Biochemist: A glutamine in one of the target's loops lies between the framework and CDR3 of our nanobody. The target is a site-specific integrase from Staphylococcus aureus.

Target sequence: MKVQRIEVENKPYPLYLLLDKEYQLIEPVMKFIKYLDNTGKSPNTIKAYCYHLKLLYEFMEQRGVILNDINFELLADFVGWLRYPSASNVIDLQSKKAIREETTVNTILNVVMSFLDYLSSI

Starting binder: EVQLVESGGGLVQPGRSLTLSCAASGFIFGGNITGWYRQAPGKQRELVAAITDDIIVYADSVKGRFTISRDNAKNSIYLQMNSLRPEDTALYYCAAQKSTSGGAIPYWGQGTQVTVSS

Predicted starting complex, target first:
């Protein structure tokens, strides 16, 4: 997964997109980025959103799931994964120090929820 | 069978122009995300330009020099490369993706070499 700085035709400022593991555009993310830009989000905010969505897509790849599979249980697993990104070993969560602070995890989750809400509205 | 066939690569001097072409068979470019990607030796592959029904995007490094276009009647995409620089030297890939309920299915051409050198 890669966040790439790009230029949109006829716009005087840079934007950012997420490329998949094959280095191609991720269409749902591209549509969301276009929406964020059109509603006045700054390029720096869009960049941060791309990095947060990169984490979601990395999680989905590891679990072998697609966007349509995402539910409350998978979101709870994603939150756990953000804190303890150990592949497939749930037992290692005991007494381990989380790699991300709770406020950072909440910020990432809010971006993911905004993305999913956007996709459900279109 | 899906085939993406690139043409127009070559060796050129700095400041010159090239036009890359990509023709598809077994795949329709219109209504799908299509574009040009490149990979220089020792670097990650990067997006050069993409065209959709909604927007056109360019890598920062090629803005104002490169232009992507699509001809739906010929089922082809093009990359006009002007003011070529040595750092544009790379293998250039035509790529497309077909959306499915399970995500997207990527398709790649074999690539065409562009070498910018005096």
């Amino acid at each position: 997964m890669k966040v790439q700085r790009i230029e949109v035709e006829n716009k005087p400022y840079p934007l950012y997109l997420l490329l998949d593991k094959e280095y191609q555009l991720i269409e749902p993310v591209m549509k969301f980025i276009k929406y964020l830009d059109n509603t006045g989000k700054s390029p720096n905010t869009i960049k941060a959103y791309c990095y947060h969505l990169k984490l979601l897509y990395e999680f989905m790849e590891q679990r072998g799931v697609i966007l349509n599979d995402i539910n409350f249980e998978l979101l709870a697993d994603f939150v756990g994964w953000l804190r303890y990104p150990s592949a497939s070993n749930v037992i290692d969560l005991q007494s381990k120090k989380a790699i991300r602070e709770e406020t950072t995890v909440n910020t990432i989750l809010n971006v993911v929820m905004s993305f999913l809400d956007y996709l459900s509205s279109i | 069978e899906v085939q993406l066939v690139e043409s127009g690569g070559g060796l050129v001097q700095p400041g010159r122009s090239l036009t890359l072409s990509c023709a598809a068979s077994g795949f329709i470019f219109g209504g799908n995300i299509t574009g040009w990607y490149r990979q220089a030796p020792g670097k990650q592959r990067e997006l050069v330009a993409a065209i959709t029904d909604d927007i056109i995007v360019y890598a920062d490094s090629v803005k104002g020099r490169f232009t992507i276009s699509r001809d739906n009647a010929k089922n082809s995409i093009y990359l006009q490369m002007n003011s070529l620089r040595p750092e544009d030297t790379a293998l250039y890939y035509c790529a497309a993706q077909k959306s499915t309920s399970g995500g997207a299915i990527p398709y790649w051409g074999q690539g065409t070499q562009v070498t910018v050198s005096s």

Structural biologist: Every structure and binding effect here is computed, not measured. Numbering runs sequentially along each chain, not by an antibody scheme. Substitutions are always in the binder, made on the best design so far, the parent sequence.

Biochemist: Ile55 in CDR2 rests against target Met30 and Lys34, and Gly102 in CDR3 grazes target Ile66. Would you expect Ile55Thr + Gly102Pro to loosen the binder's hold?

Structural biologist: Yes, the predicted hold loosens. Thr55 hydrogen-bonds to target Lys34, Pro102 makes no lasting contact, and binder Ala96 loses its backbone bond to that loop glutamine, target Gln24. Either substitution could be responsible.

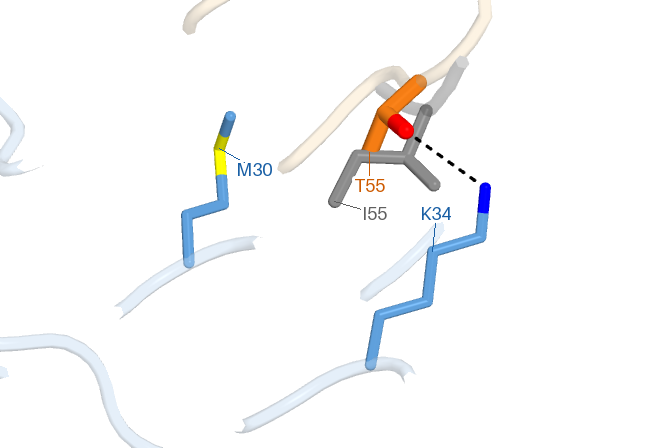
Ile55Thr near target Met30 and Lys34, with the old side chain gray, the new one orange and target residues blue. Each close-up shows one of several predicted models, with close polar atoms joined by dashes; a bond that most other predictions lack is treated as absent in the text.

Biochemist: Would Ile55Thr alone, replacing that same packing, help or hurt?

Structural biologist: Neither, really, in the prediction. The hydrogen bond to target Lys34 probably offsets the lost hydrophobic contact.

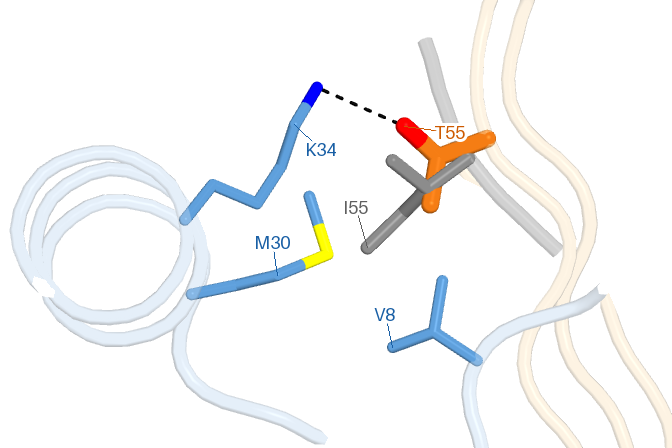
Ile55Thr with target Val8, Met30 and Lys34.

Biochemist: Tyr58 in CDR2 pairs backbones with target Glu7, while Gln97 in CDR3 hydrogen-bonds to target Gln24 and the Leu25 backbone. Does Tyr58His + Gln97Thr impair binding?

Structural biologist: Yes, predicted binding is severely impaired, and no reliable pose emerges. Threonine may be too short for glutamine's bonds, though His58 could also contribute.

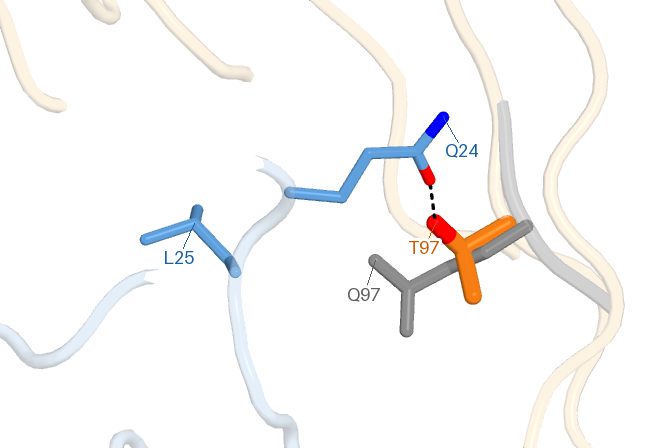
Gln97Thr with target Gln24 and Leu25.

Biochemist: Ile55 still lies against target Met30 and Lys34, and Ala59 in CDR2 skims target Gln4 and Arg5. What's the outcome of Ile55Thr + Ala59Leu?

Structural biologist: A predicted improvement, making this the parent sequence. Thr55 bonds to target Lys34, and binder Lys63 reaches the target's Val8 backbone. Since Ile55Thr alone is neutral, Leu59 seems to matter, but its still glancing contacts don't explain why.

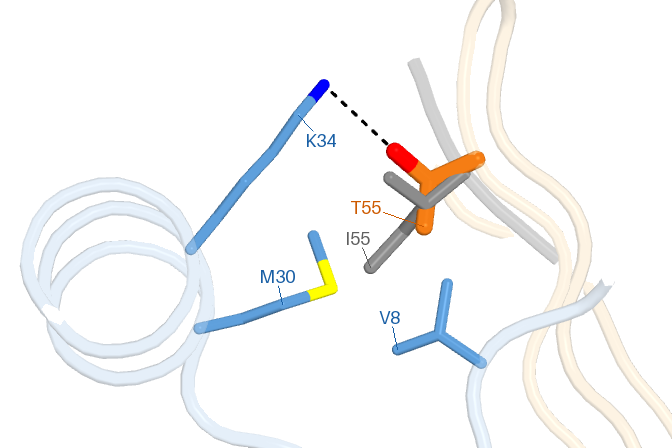
Ile55Thr beside target Val8, Met30 and Lys34.

Biochemist: Ala96 and Tyr107 in CDR3 both bond to target Gln24 through their backbones. Would Ala96Tyr + Tyr107His loosen the hold?

Structural biologist: Yes, greatly, in the model. Neither new residue keeps a stable contact, and binder Tyr37 loses contacts with target Tyr23, Gln24 and Leu25. The pair probably disturbs the fit around this loop.

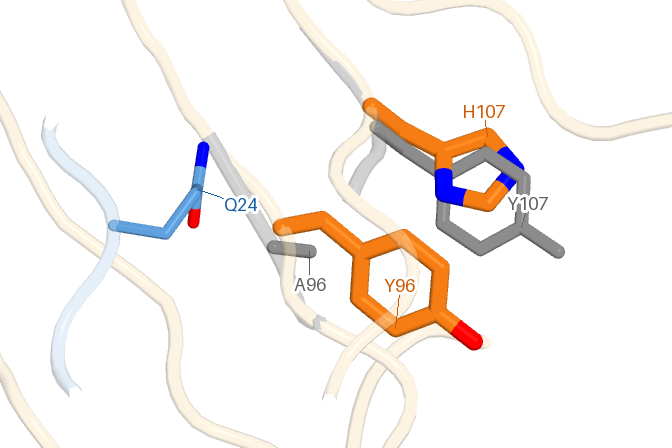
Ala96Tyr + Tyr107His with target Gln24.

Biochemist: Would Gln97Arg, replacing the glutamine bonded to target Gln24 and Leu25, help or hurt?

Structural biologist: It is predicted to hurt. Arg97 forms a salt bridge with target Asp20 but gives up those bonds, and binder Ala96 loses its bond to target Gln24. A neutral amide, both donor and acceptor, apparently suits this spot better.

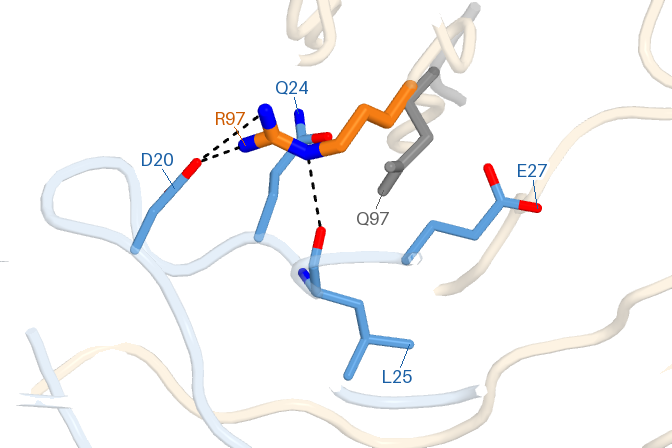
Gln97Arg with target Asp20, Gln24, Leu25 and Glu27.

Biochemist: Ala96 has that backbone bond, and nearby Ser99 hydrogen-bonds to target Glu27. Does Ala96Ser + Ser99Gly impair binding?

Structural biologist: Yes, computed binding is impaired. Ser96 keeps its bond, while Gly99 holds nothing steadily. The missing hydroxyl or a floppier loop could explain it, though neither substitution is isolated.

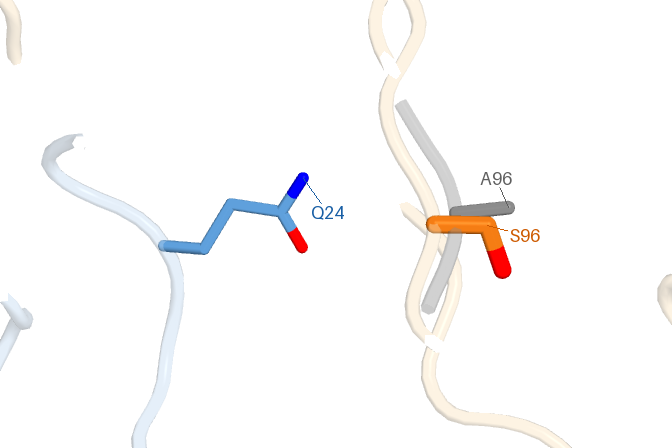
Ala96Ser with target Gln24.

Biochemist: Ala104 in CDR3 has no consistent target contact. What's the binding outcome of Ala104Tyr?

Structural biologist: No meaningful predicted shift, so the parent sequence stays. Tyr104 hydrogen-bonds to target Asp20 and leans on Ile26, but binder Pro106 stops packing against target Gln24, perhaps cancelling the gain.

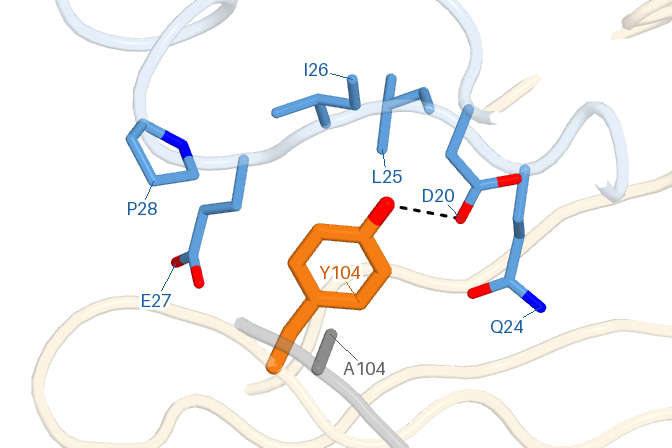
Ala104Tyr with target Asp20 and Gln24 through Pro28.

Biochemist: Ala50 in CDR2 brushes target Leu25, and Tyr107's backbone bonds to target Gln24. Would you expect Ala50Leu + Tyr107His to loosen the hold?

Structural biologist: Yes, the modelled hold is far looser. Leu50 only grazes target Leu25 and Met30, while binder His107, Ala96 and Tyr37 lose their contacts with target Gln24. Crowding by leucine is plausible, but Tyr107His appears in an earlier large loss too.

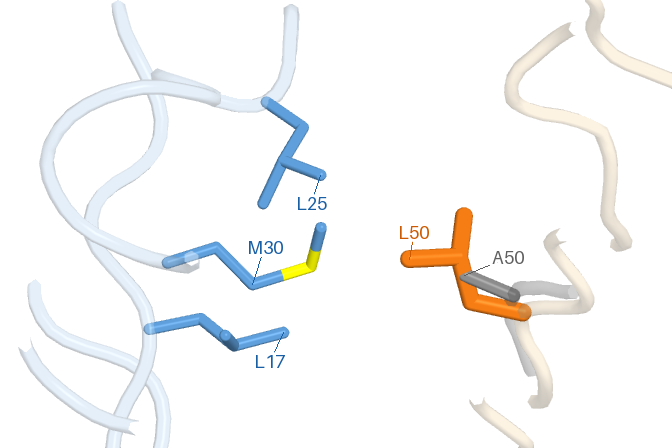
Ala50Leu with target Leu17, Leu25 and Met30.

Biochemist: Ile33 in CDR1 sits against target Leu25, Glu27 and Met30, and Val57 in CDR2 against target Ile6 and Val8. Would Ile33Leu + Val57Phe help or hurt?

Structural biologist: It helps predicted binding, and both enter the parent sequence. Leu33 keeps the same partners, while Phe57 adds target Leu17, Met30 and Lys34. The ring likely fills a hydrophobic patch between strands and helix, although Leu33 may share the credit.

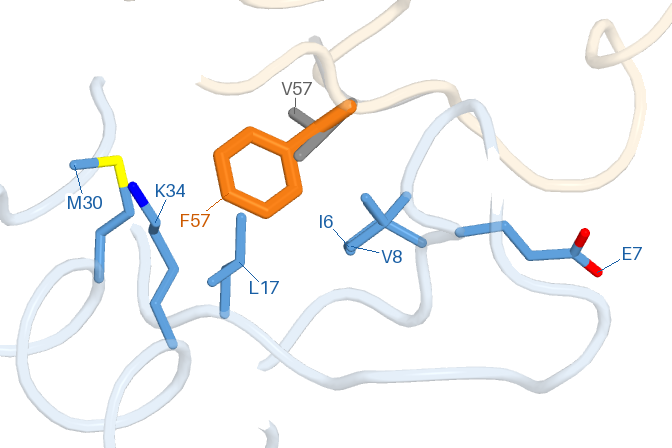
Val57Phe with target Ile6, Val8, Leu17, Met30 and Lys34.

Biochemist: Ser101 in CDR3 lightly touches target Ile66 and Asn68. Does Ser101Tyr impair binding?

Structural biologist: No, predicted binding is left intact, and the parent sequence stays. Tyr101 hydrogen-bonds to target Asn68 and rests against it, contacts that apparently add little.

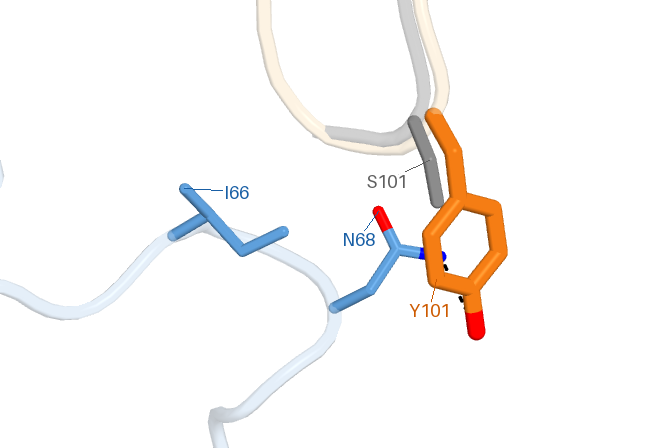
Ser101Tyr with target Ile66 and Asn68.

Biochemist: Gly102 now skims target Ile66, Leu67 and Asn68. What comes of Gly102Pro alone?

Structural biologist: A large reduction in predicted binding. Pro102 grazes only target Ile66, and binder Tyr37 loses contact with target Gln24 and Leu25. Proline restricts the backbone and lacks an amide hydrogen, so it may reshape CDR3 and shift the binder.

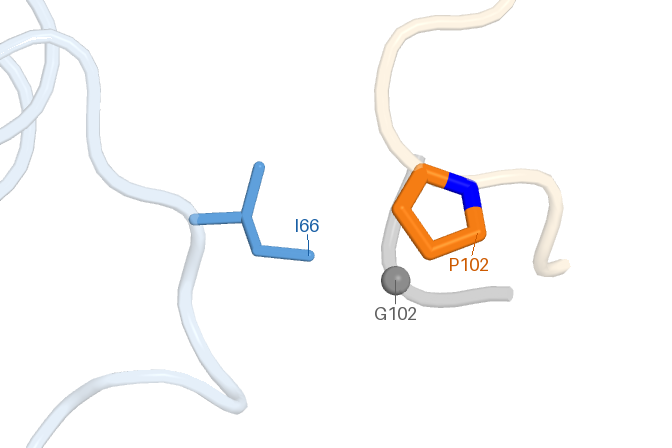
Gly102Pro near target Ile66, with the old binder laid onto the new pose.

Biochemist: Tyr58 pairs backbones with target Glu7 and leans on Glu9, while Leu59 brushes target Gln4, Arg5 and Ile6. Would Tyr58Phe + Leu59Val loosen the hold?

Structural biologist: Yes, it is expected to loosen. Phe58 keeps the pairing but leans on target Glu7 instead, and Val59 makes only faint contact. Binder Asp60 nears target Glu7, and binder Leu47 and Lys63 lose bonds to that strand. Charge repulsion and a poorer strand fit may both contribute.

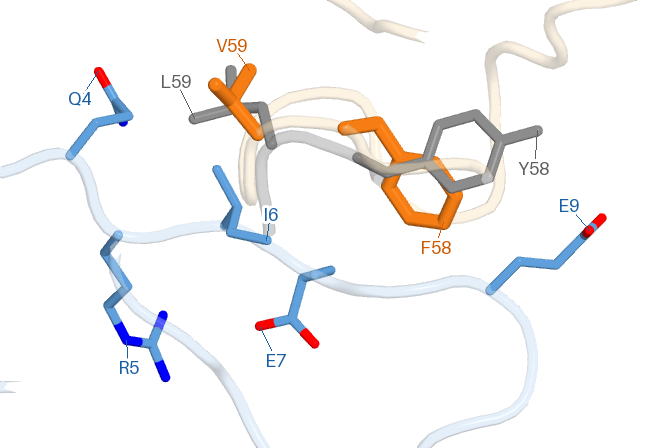
Tyr58Phe + Leu59Val with target Gln4 through Glu7, and Glu9.

Biochemist: Ile56 in CDR2 pairs backbones with target Glu9 and, like Tyr58, packs against it. Would Ile56Val + Tyr58Phe help or hurt?

Structural biologist: Hurt, by the prediction. Both keep their contacts, but hydrogen bonds disappear from binder Lys63 to target Glu9 and from binder Gln97 to target Gln24. The local contacts don't explain the loss, so it may be indirect.

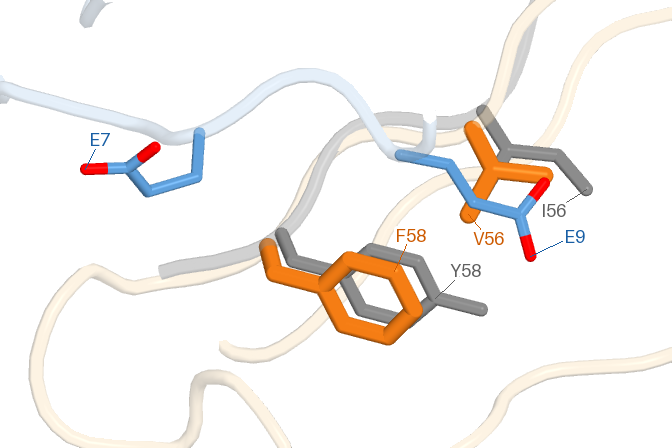
Ile56Val + Tyr58Phe with target Glu7 and Glu9.

Biochemist: Ala95 in CDR3 just reaches target Gln24, and Gln97 bonds to target Gln24 and Leu25. Does Ala95Thr + Gln97Ile impair binding?

Structural biologist: Yes, drastically in the prediction, with no dependable pose to inspect. Isoleucine's side chain cannot hydrogen-bond, a likely cause, though Thr95 may add to the damage.

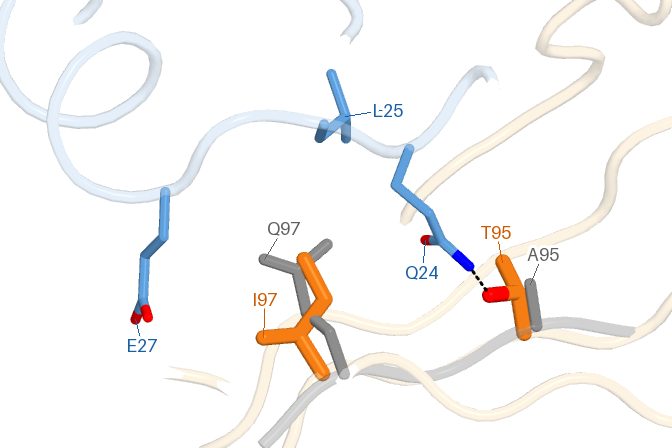
Ala95Thr + Gln97Ile with target Gln24, Leu25 and Glu27.

Biochemist: Ala104 still has no regular partner. What's the outcome of Ala104Tyr on the present parent sequence?

Structural biologist: An improvement in predicted binding, and it is carried forward. The hydroxyl suits target Asp20 and the ring meets Ile26, as before, but now binder Ala95 and Gln97 settle against target Gln24 as binder Ala96 and Pro106 lose their grip on it. The benefit seems to depend on having Ile33Leu + Val57Phe in place.

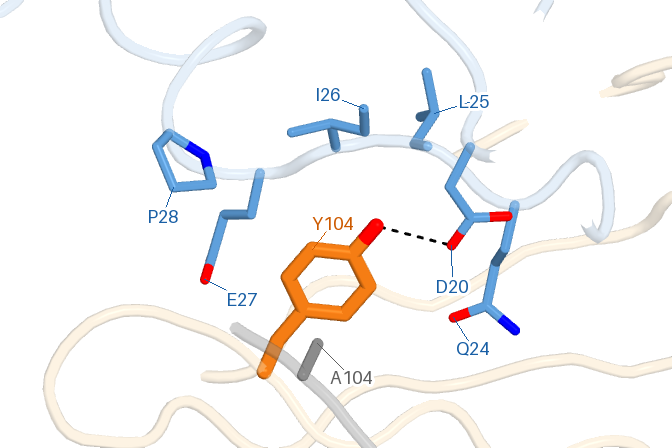
Ala104Tyr beside target Asp20 and Gln24 through Pro28.

Biochemist: Phe57 spans target Ile6, Val8, Leu17, Met30 and Lys34, and Pro106 in CDR3 grazes target Gln24. Would you expect Phe57Thr + Pro106Ala to loosen the hold?

Structural biologist: Yes, the computed hold loosens. Thr57 reaches only target Ile6 and Val8, and Ala106 still grazes target Gln24. Uncovering the hydrophobic patch is the likelier cause, though losing proline's rigidity could matter.

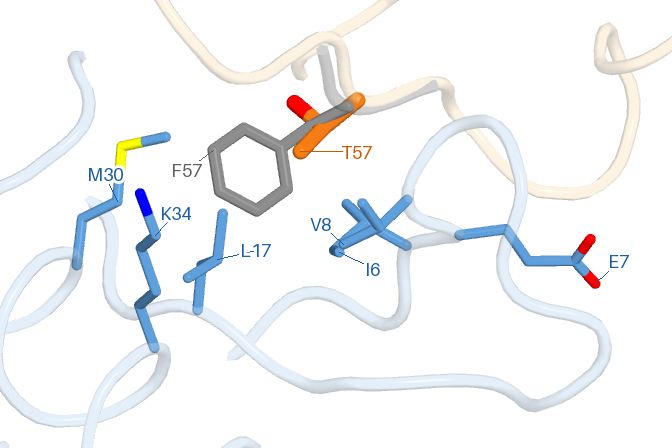
Phe57Thr with target Ile6, Val8, Leu17, Met30 and Lys34.

Biochemist: Ala50 brushes target Leu25, and Tyr58 lies along target Glu7 and Glu9. Would Ala50Trp + Tyr58Phe help or hurt?

Structural biologist: It hurts predicted binding badly. Trp50 presses on target Leu25, and Phe58 keeps only its backbone pairing. Binder Tyr37 loses target Gln24 and Leu25, and binder Arg45 loses target Lys2. The bulky indole may wedge the surfaces apart, but its effect isn't separated from that of Phe58.

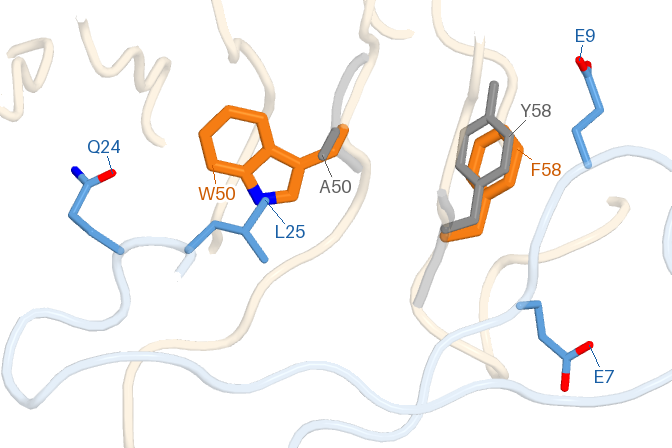
Ala50Trp + Tyr58Phe with target Glu7, Glu9, Gln24 and Leu25.

Biochemist: Which variant is best overall?

Structural biologist: The one carrying Ile33Leu + Ile55Thr + Val57Phe + Ala59Leu + Ala104Tyr. It is predicted to bind far better than the start, with a confidently modelled interface.

Final binder: EVQLVESGGGLVQPGRSLTLSCAASGFIFGGNLTGWYRQAPGKQRELVAAITDDTIFYLDSVKGRFTISRDNAKNSIYLQMNSLRPEDTALYYCAAQKSTSGGYIPYWGQGTQVTVSS

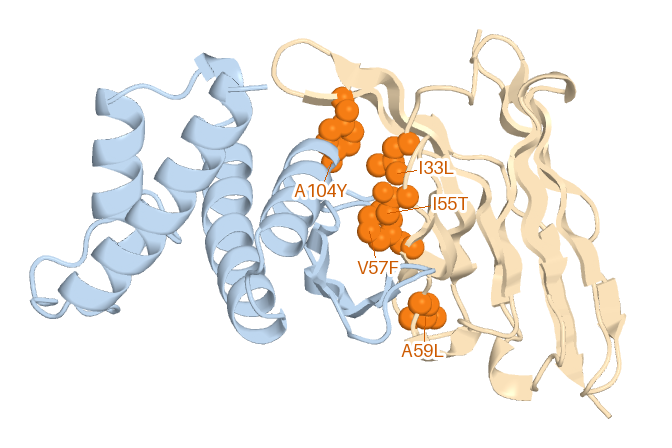
The whole final complex, target pale blue and binder pale orange, with side chains that differ from the start as orange spheres.

Biochemist: So what does this target want from a binder?

Structural biologist: The predictions favor a CDR2 whose Ile56 and Tyr58 pair backbones with target Glu9 and Glu7, with binder Asp60 and Lys63 forming salt bridges to target Arg5 and Glu7. They favor a large hydrophobic side chain, Phe57, over the patch around target Leu17 and Met30, accompanied by binder Leu33, Thr55 and Leu59.

Around target Gln24 and Leu25, they favor the binder's Gln97 amide and framework Tyr37. Nearby, binder Ser99 offers a hydroxyl to target Glu27, and Tyr104 meets target Asp20 and Ile26, though its benefit depends on the rest of the binder.

They disfavor proline at binder position 102 and arginine at 97. On the weaker evidence of paired substitutions, they also disfavor bulk at 50 or 96, threonine or isoleucine at 97, and replacing Tyr58 or Tyr107. A new contact seldom appears to pay if it unsettles the binder around the target's Gln24 loop.